# Reshaping a minibinder for archaeal Rpo11

The target is the archaeal DNA-directed RNA polymerase subunit Rpo11.

Target sequence: MAQLSLQYYFCIITTFIKDLFSKNNMLIEFLKDEKEEAKMKFPNENAIFANALKDELWSTKGVEIVTLDKRHPLVGNPELVVHGKEPRKLIKTAAQNLKKNVEEFEKAILKEI

Starting minibinder: QKEKEEAKKVIKIISKAATNTLDDLIKFLDDDDPDDKYIEVDSGLSAADKVFLYENLNFFISLLKKIKEKFKKEEQ

Predicted complex (target, then binder):
């Protein structure tokens, strides 16, 4: 029933709490978009969302390596690096799984409160 | 009973924001346009939803703390 990771739900929720008090949009940029490597830059204020995506990618079939890099303290924008065949598809699969997990967790928590 | 209904509304609004954000990302990942390097992902919350959350901010924070502690106990 509540076997879903609370980390994923709370990581995503804290990002959207900040949306209440900030600009509203998460600007995501592809830095690399290659056949076996993708790199995406996230705003620093959305590092929690980027980390949730990284954690889901570790359990996504086909992912060889996934990291969330913080190259420059002054820039502060985390970069999600995914190695594997067709990393766009891998990231898409991870995002779909996160969405499913959010929906399942929502149902579980609505029963508990 | 009123507090339970407000808690459910808060949970539904936040979860919808999360799923809307993920949907936008999924659509961007499906779009294979080489000139489109950027996406602005939107939570999809209406102005009314944002006002509701803002007006209930302390209740919302308290609710998240209760949920976190409840599921922490169940994992022990």
């Amino acid at each position: 029933m509540a076997q879903l990771s609370l980390q994923y739900y709370f990581c995503i929720i804290t990002t959207f709490i900040k949306d209440l008090f900030s600009k509203n949009n998460m600007l995501i940029e592809f830095l690399k978009d290659e056949k076996e490597e993708a790199k995406m830059k996230f705003p620093n204020e959305n590092a929690i969302f980027a980390n949730a995506l990284k954690d889901e990618l570790w359990s996504t079939k086909g992912v060889e390596i996934v990291t969330l890099d913080k190259r420059h303290p002054l820039v502060g924008n985390p970069e999600l690096v995914v190695h594997g065949k067709e990393p766009r598809k891998l990231i898409k699969t991870a995002a779909q799984n996160l969405k499913k997990n959010v929906e399942e967790f929502e149902k579980a928590i609505l029963k508990e409160i | 009973q009123k507090e339970k209904e407000e808690a459910k509304k808060v949970i539904k609004i936040i979860s919808k924001a999360a799923t809307n954000t993920l949907d936008d990302l999924i659509k961007f990942l499906d779009d294979d346009d080489p000139d489109d390097k950027y996406i602005e992902v939107d939570s999809g919350l209406s102005a009314a939803d944002k006002v509701f959350l803002y007006e209930n901010l302390n209740f919302f924070i308290s609710l998240l703390k209760k949920i976190k502690e409840k599921f922490k106990k169940e994992e022990q």

All structures and binding changes here come from computation, and none has been checked by experiment.

1. We begin with L22M+L25A+Y38V+L53M. In the binder's first helix, L22 touches target F49, A95, L98 and K99, and L25 touches F49. Strand residue Y38 meets target L27 and E29, and second-helix L53 meets L20. Predicted affinity falls, so we keep the starting design. V38 retains its partners and M22 shifts toward target V102, but A25 and M53 make no lasting contact. Lost hydrophobic packing is a plausible cause.

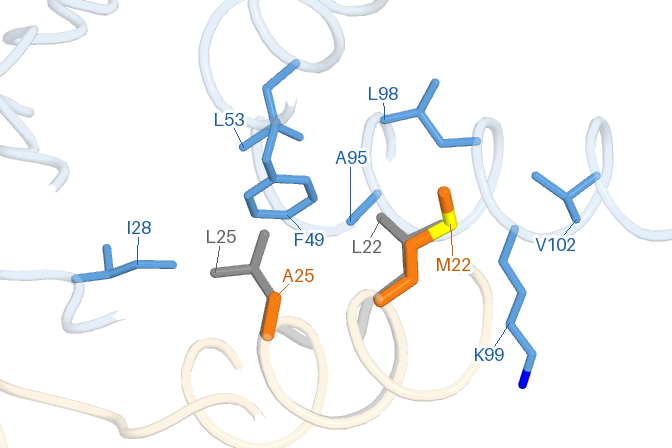
L22M+L25A near target F49, A95, L98 and K99, with old side chains gray, new ones orange and target residues blue. In every panel, a dashed line is a polar contact in that particular model; a bond that most other predictions lack is treated as absent in the text.

2. Next comes D32S+Y38F+I67L+K70E. Binder loop residue D32 sits near the like-charged target D33, Y38 touches L27 and E29, I67 touches I109, and K70 pairs with E112. Predicted affinity holds level, and we set these mutations aside. Binder F38 and L67 keep the same partners. S32 removes one repulsion while E70 creates another, so the effects may cancel.

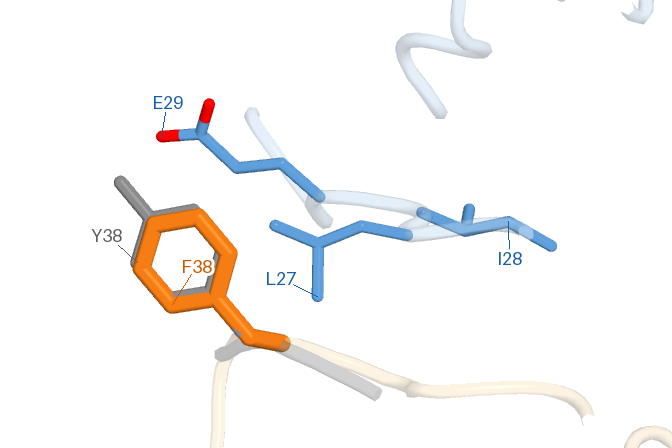
Y38F beside target L27, I28 and E29.

3. Y54M+L64M alters the binder's second helix, where Y54 rests on target F21 and L64 on F10 and I13. The modelled interaction is about as strong as before, so the starting design stays. M54 moves to target L20 and M64 retains F10. Flexible, nonpolar methionine seems an adequate substitute on this greasy surface.

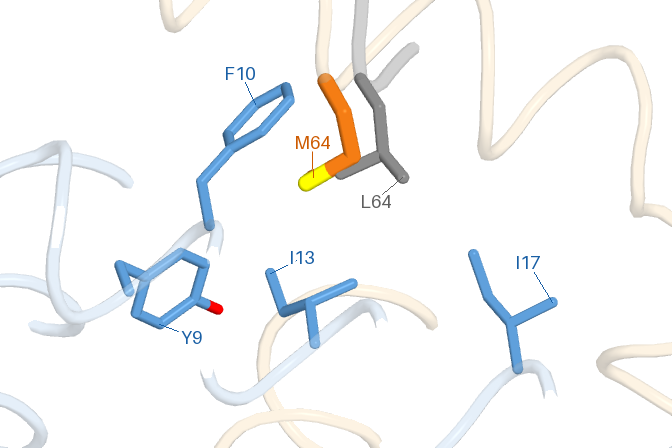
L64M near target F10 and I13.

4. In T21D+L53H, the binder's T21 starts out against target F16 and F49, and its L53 against L20. The pair is predicted to weaken binding and is dropped. H53 still reaches target L20 and adds I17, but D21 leaves both aromatic rings and lies near target D19. A carboxylate between hydrophobic residues and another acid is the likelier problem, although the histidine may contribute.

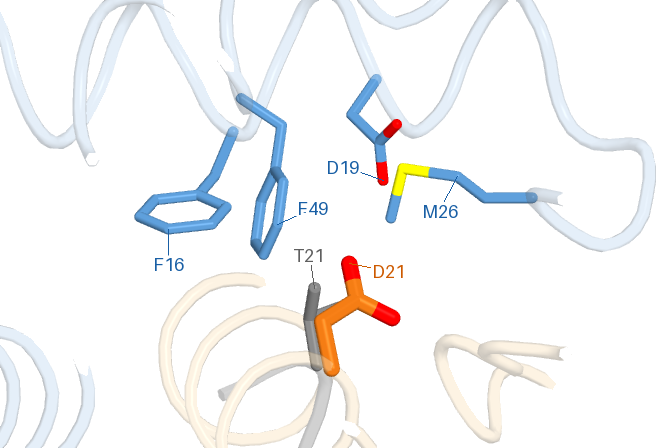
T21D among target F16, D19 and F49.

5. Now consider S43A+L53F+F60E+E74A. Binder S43 hydrogen-bonds to target D19, L53 touches L20, F60 touches I17, and E74 lies near the like-charged E112. No real change in affinity is expected, and nothing carries forward. A43 loses the hydrogen bond and E60 loses its packing. F53 adds target F16 and A74 removes a repulsion, which may compensate.

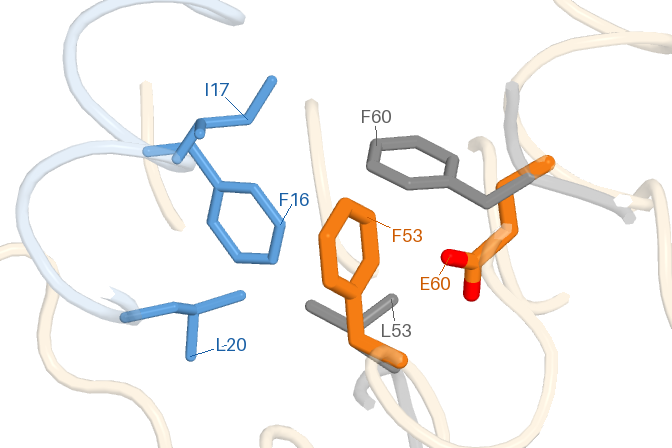
L53F+F60E near target F16, I17 and L20.

6. K8V+T21V changes two first-helix residues: K8, which lies against target L110 and I113, and T21, against F16 and F49. Predicted binding stays much the same, so we pass over this design. V8 keeps only target L110, and V21 only F49. Valine suits nonpolar surroundings but is probably too short to add packing here.

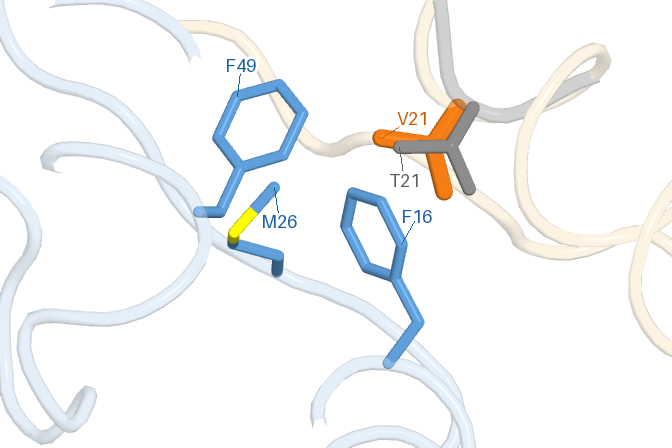
T21V near target F16 and F49.

7. We turn to D23E+F71L. Binder D23 forms a salt bridge with target K99, and F71 spans L6, F105 and I109. The modelled interaction is essentially unchanged, and neither mutation is kept. E23 preserves the bridge, while L71 touches only target L6, suggesting that the ring's wider reach contributes little.

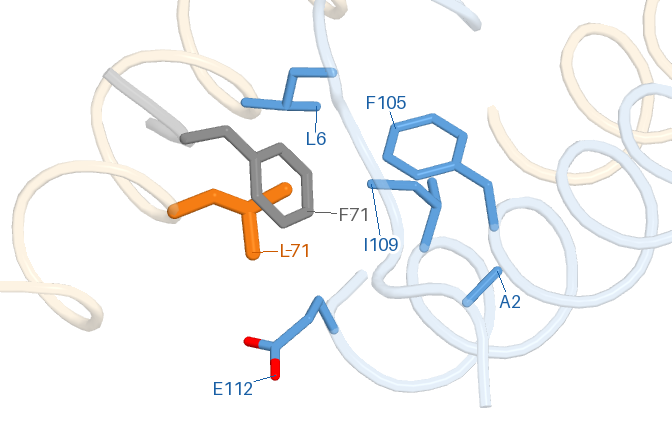
F71L near target L6, F105 and I109.

8. With K12Y+L25W+I26L+E74R, we replace binder K12 on target L110, L25 on F49, I26 on K92, A95 and Q96, and E74 near E112. This combination is expected to reduce affinity, and we discard it. L26 keeps its partners, R74 bridges to target E112, and Y12 only grazes E106. W25 reaches deep among target M26, I28, M40, F42, F49, L53 and I91, yet binder T21 loses F49 and binder L22 loses A95. The bulky ring may be displacing its neighbours, so more contacts need not mean a better fit.

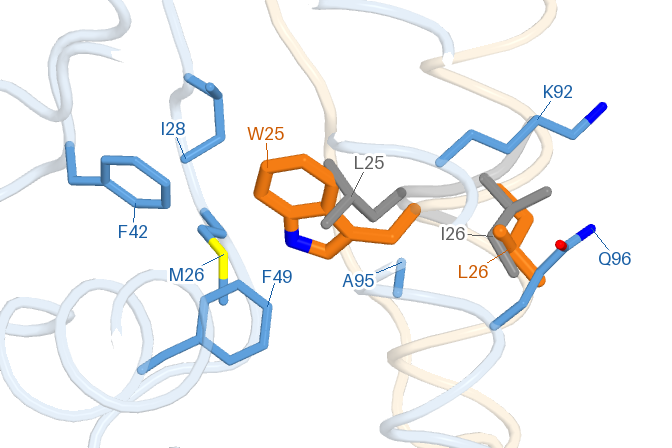
L25W+I26L near target I28, F42, F49, K92 and A95.

9. The next design is I14V+I39W+F60Y+F71E. Binder I14 touches target I13, I39 pairs its backbone with I28, F60 touches I17, and F71 covers L6, F105 and I109. Predicted affinity hardly moves, so the starting design remains our reference. V14 adds target Y9, Y60 shifts to F10 and I13, and E71 nearly disengages. W39 keeps the strand pairing and reaches target F49, which binder T21 loses. Gains and losses appear to balance.

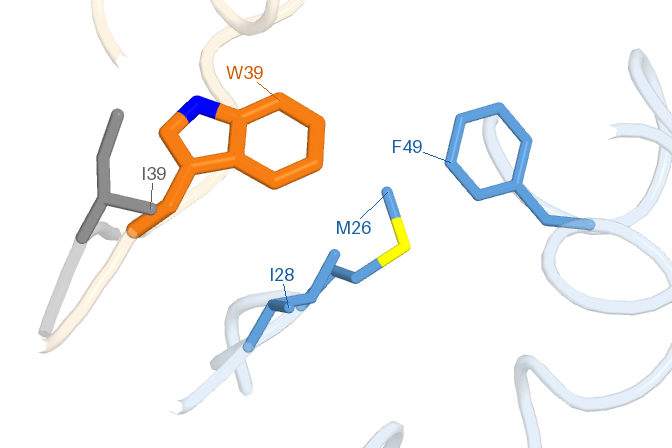
I39W near target M26, I28 and F49.

10. F28Y+D30A sits at the end of the first helix. Binder F28 touches target F30 and hydrogen-bonds to R88 through its backbone, while D30 pairs with K92. Binding is predicted to be similar, and we leave these mutations behind. Y28 reproduces the old contacts, and A30 gives up the salt bridge. That bridge may be worth little, as is common where water competes for the charges.

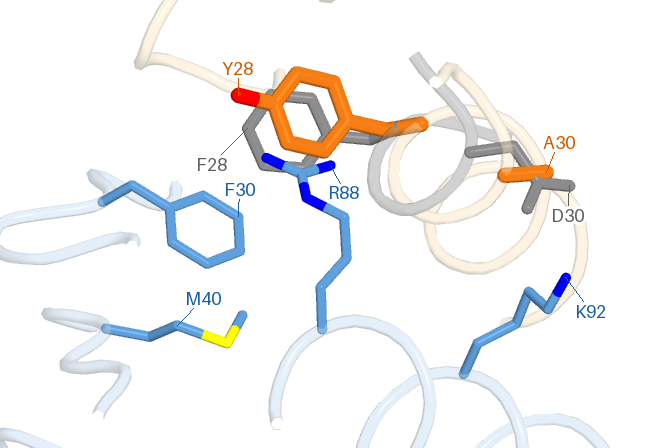
F28Y+D30A near target F30, R88 and K92.

11. Next is I11L+K70R. Binder I11 lies against target E106, I109 and L110, and K70 forms a salt bridge with E112. The modelled interaction gets stronger, making this the best design so far, and both mutations carry forward. L11 keeps the same partners, while R70 retains the bridge and adds a hydrogen bond to the backbone of target E112. Binder A7 and L63 also reach target I113. Arginine's extra hydrogen-bond donors and leucine's different shape may seat the target's C-terminal end better, but we cannot separate their effects.

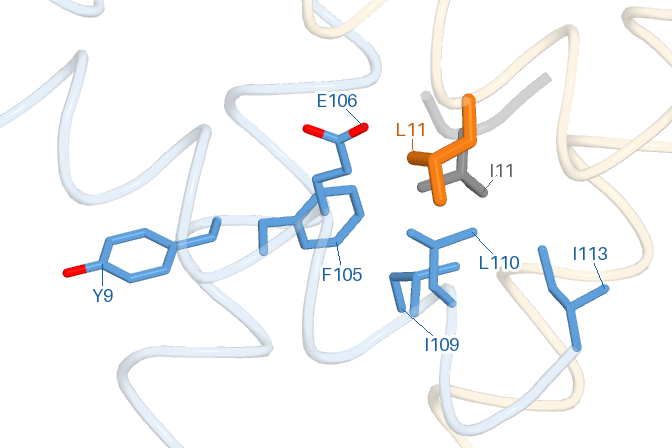
I11L beside target E106, I109 and L110.

12. On that background we try L22A+D23M. Binder L22 touches target F49, A95, L98 and K99, and D23 pairs with K99. Predicted affinity is about equal to that of design 11, which we retain. A22 touches only target F49, and M23 lies along K99 without a salt bridge. Apparently neither the large side chain at 22 nor the charge at 23 is essential.

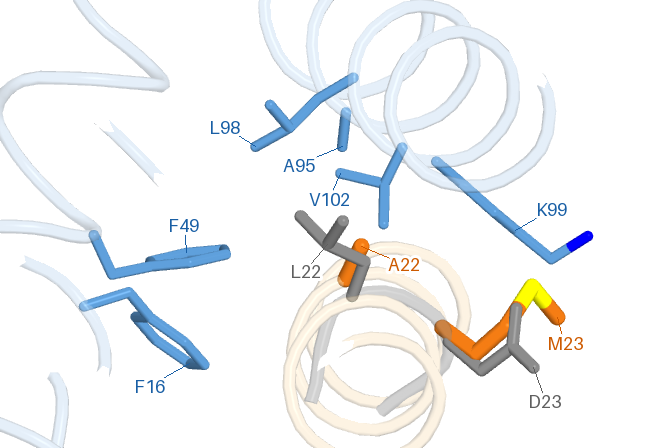
L22A+D23M near target F49, A95, L98 and K99.

13. A18I+T19R+T21L+L22A reworks the middle of the first helix. Binder A18 touches target F16 and V102, T19 touches K99 and V102, T21 now touches only F49, and L22 meets F49, A95, L98 and K99. These mutations are predicted to strengthen binding, and all four join the best design so far. I18 adds target L98, L21 spans F16 and F49, R19 bridges to E106, and A22 rests on A95 and K99. Larger hydrophobic residues at 18 and 21 probably fill the interface better, perhaps using room freed at 22, though no mutation is tested alone.

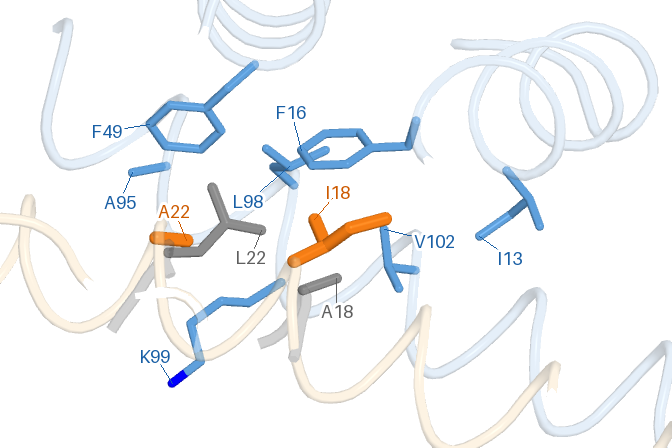
A18I+L22A near target F16, A95, L98, K99 and V102.

14. We follow with R19K+V41G+S43V+F60V. Binder R19 pairs with target E106, V41 has backbone bonding to M26 and packs against M26 and I28, S43 now hydrogen-bonds to N24, and F60 touches I13. Predicted affinity falls sharply, so design 13 stands. K19 bridges to both target E103 and E106, but G41 keeps only its backbone pairing, V43 loses the N24 bonds, and V60 makes little contact. A loosened strand is a likely cause, since glycine removes packing and adds flexibility.

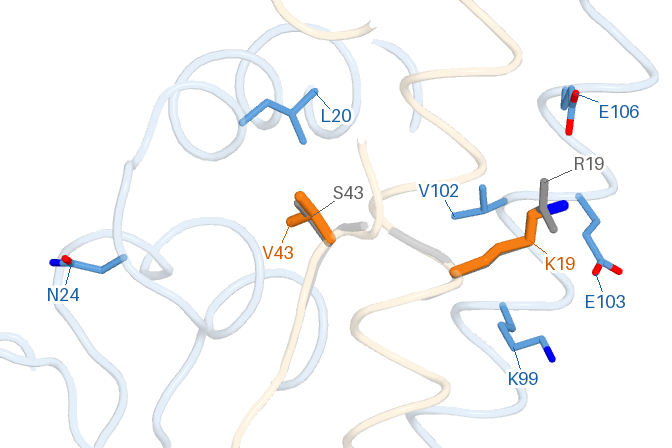
R19K+S43V near target N24, K99, E103 and E106.

15. Now take L29F+D30E+L63Y+L64W. Binder L29 sits among target F30, R88, I91 and K92, D30 pairs with K92, L63 touches I113, and L64 touches F10. Affinity is expected to stay roughly level, and we keep design 13. F29 holds the same partners, while E30 and Y63 largely lose theirs. W64 spreads across target F10, I13, T14, F105 and I109, but binder I67 loses I109 and E112. The added bulk seems mainly to redistribute packing.

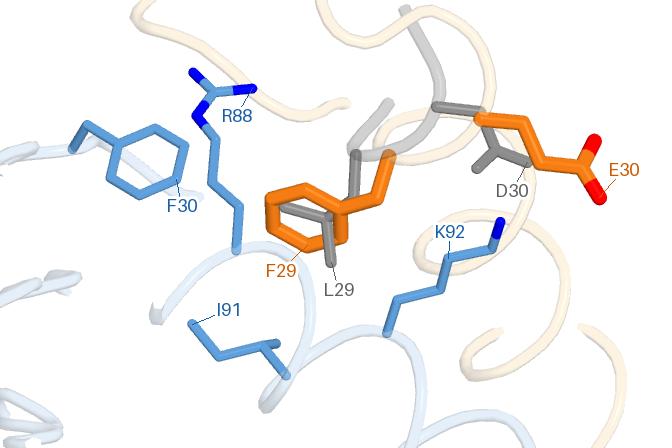
L29F+D30E near target F30, R88, I91 and K92.

16. Here we make I14R+I18A+I39V+K72L. Binder I14 touches target I13, I17 and L20, I18 touches F16, L98 and V102, I39 meets I28 and F30, and K72 only brushes Q7. The modelled interaction gets much weaker, and the design is rejected. V39 keeps its contacts and L72 has no stable partner. R14 leaves its hydrophobic patch, and A18 retains only target V102. Placing a charge at 14 while shrinking 18 probably undermines the central packing.

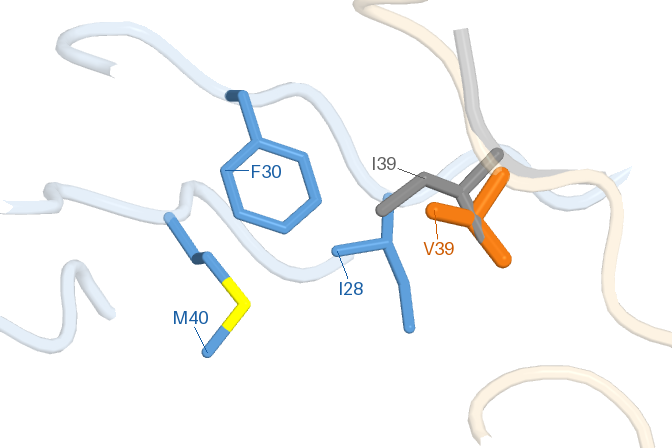
I39V beside target I28, F30 and M40.

The best design overall is design 13, carrying I11L+A18I+T19R+T21L+L22A+K70R, and its predicted affinity is far above that of the starting design.

Final sequence: QKEKEEAKKVLKIISKAIRNLADDLIKFLDDDDPDDKYIEVDSGLSAADKVFLYENLNFFISLLKKIKERFKKEEQ

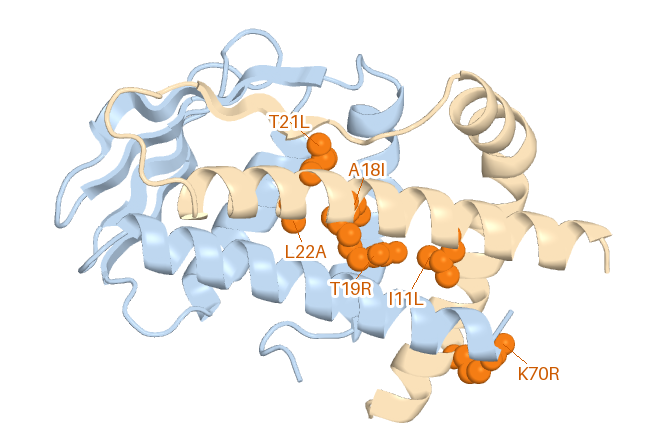
The final complex, with the target pale blue, the binder pale orange and side chains that differ from the start as orange spheres.

So what does this target want? Since mutations always came in groups, preferences at single positions are inferences. Above all, the predictions favor a well-fitted hydrophobic face on the binder's first helix: leucine at 11 against target I109 and L110, isoleucine at 14 against I13, I17 and L20, isoleucine at 18 against F16, L98 and V102, and leucines at 21 and 25 against F49. Alanine suffices at binder position 22.

They also favor keeping the binder's strand paired with the target's, with nonpolar side chains at 39 and 41 against target I28, and serine at 43 bonding to N24. Arginines at binder positions 19 and 70 complement target E106 and E112, whereas the salt bridges from 23 and 30 look dispensable. Hydrophobic residues on the second helix cover target F10, I13, I17 and F21, with considerable tolerance for substitution.

The predictions argue against charges at binder positions 14 and 21, shrinking 18, either alanine or tryptophan at 25, and glycine at 41. Extra bulk appears useful where it fills space without displacing its neighbours' contacts.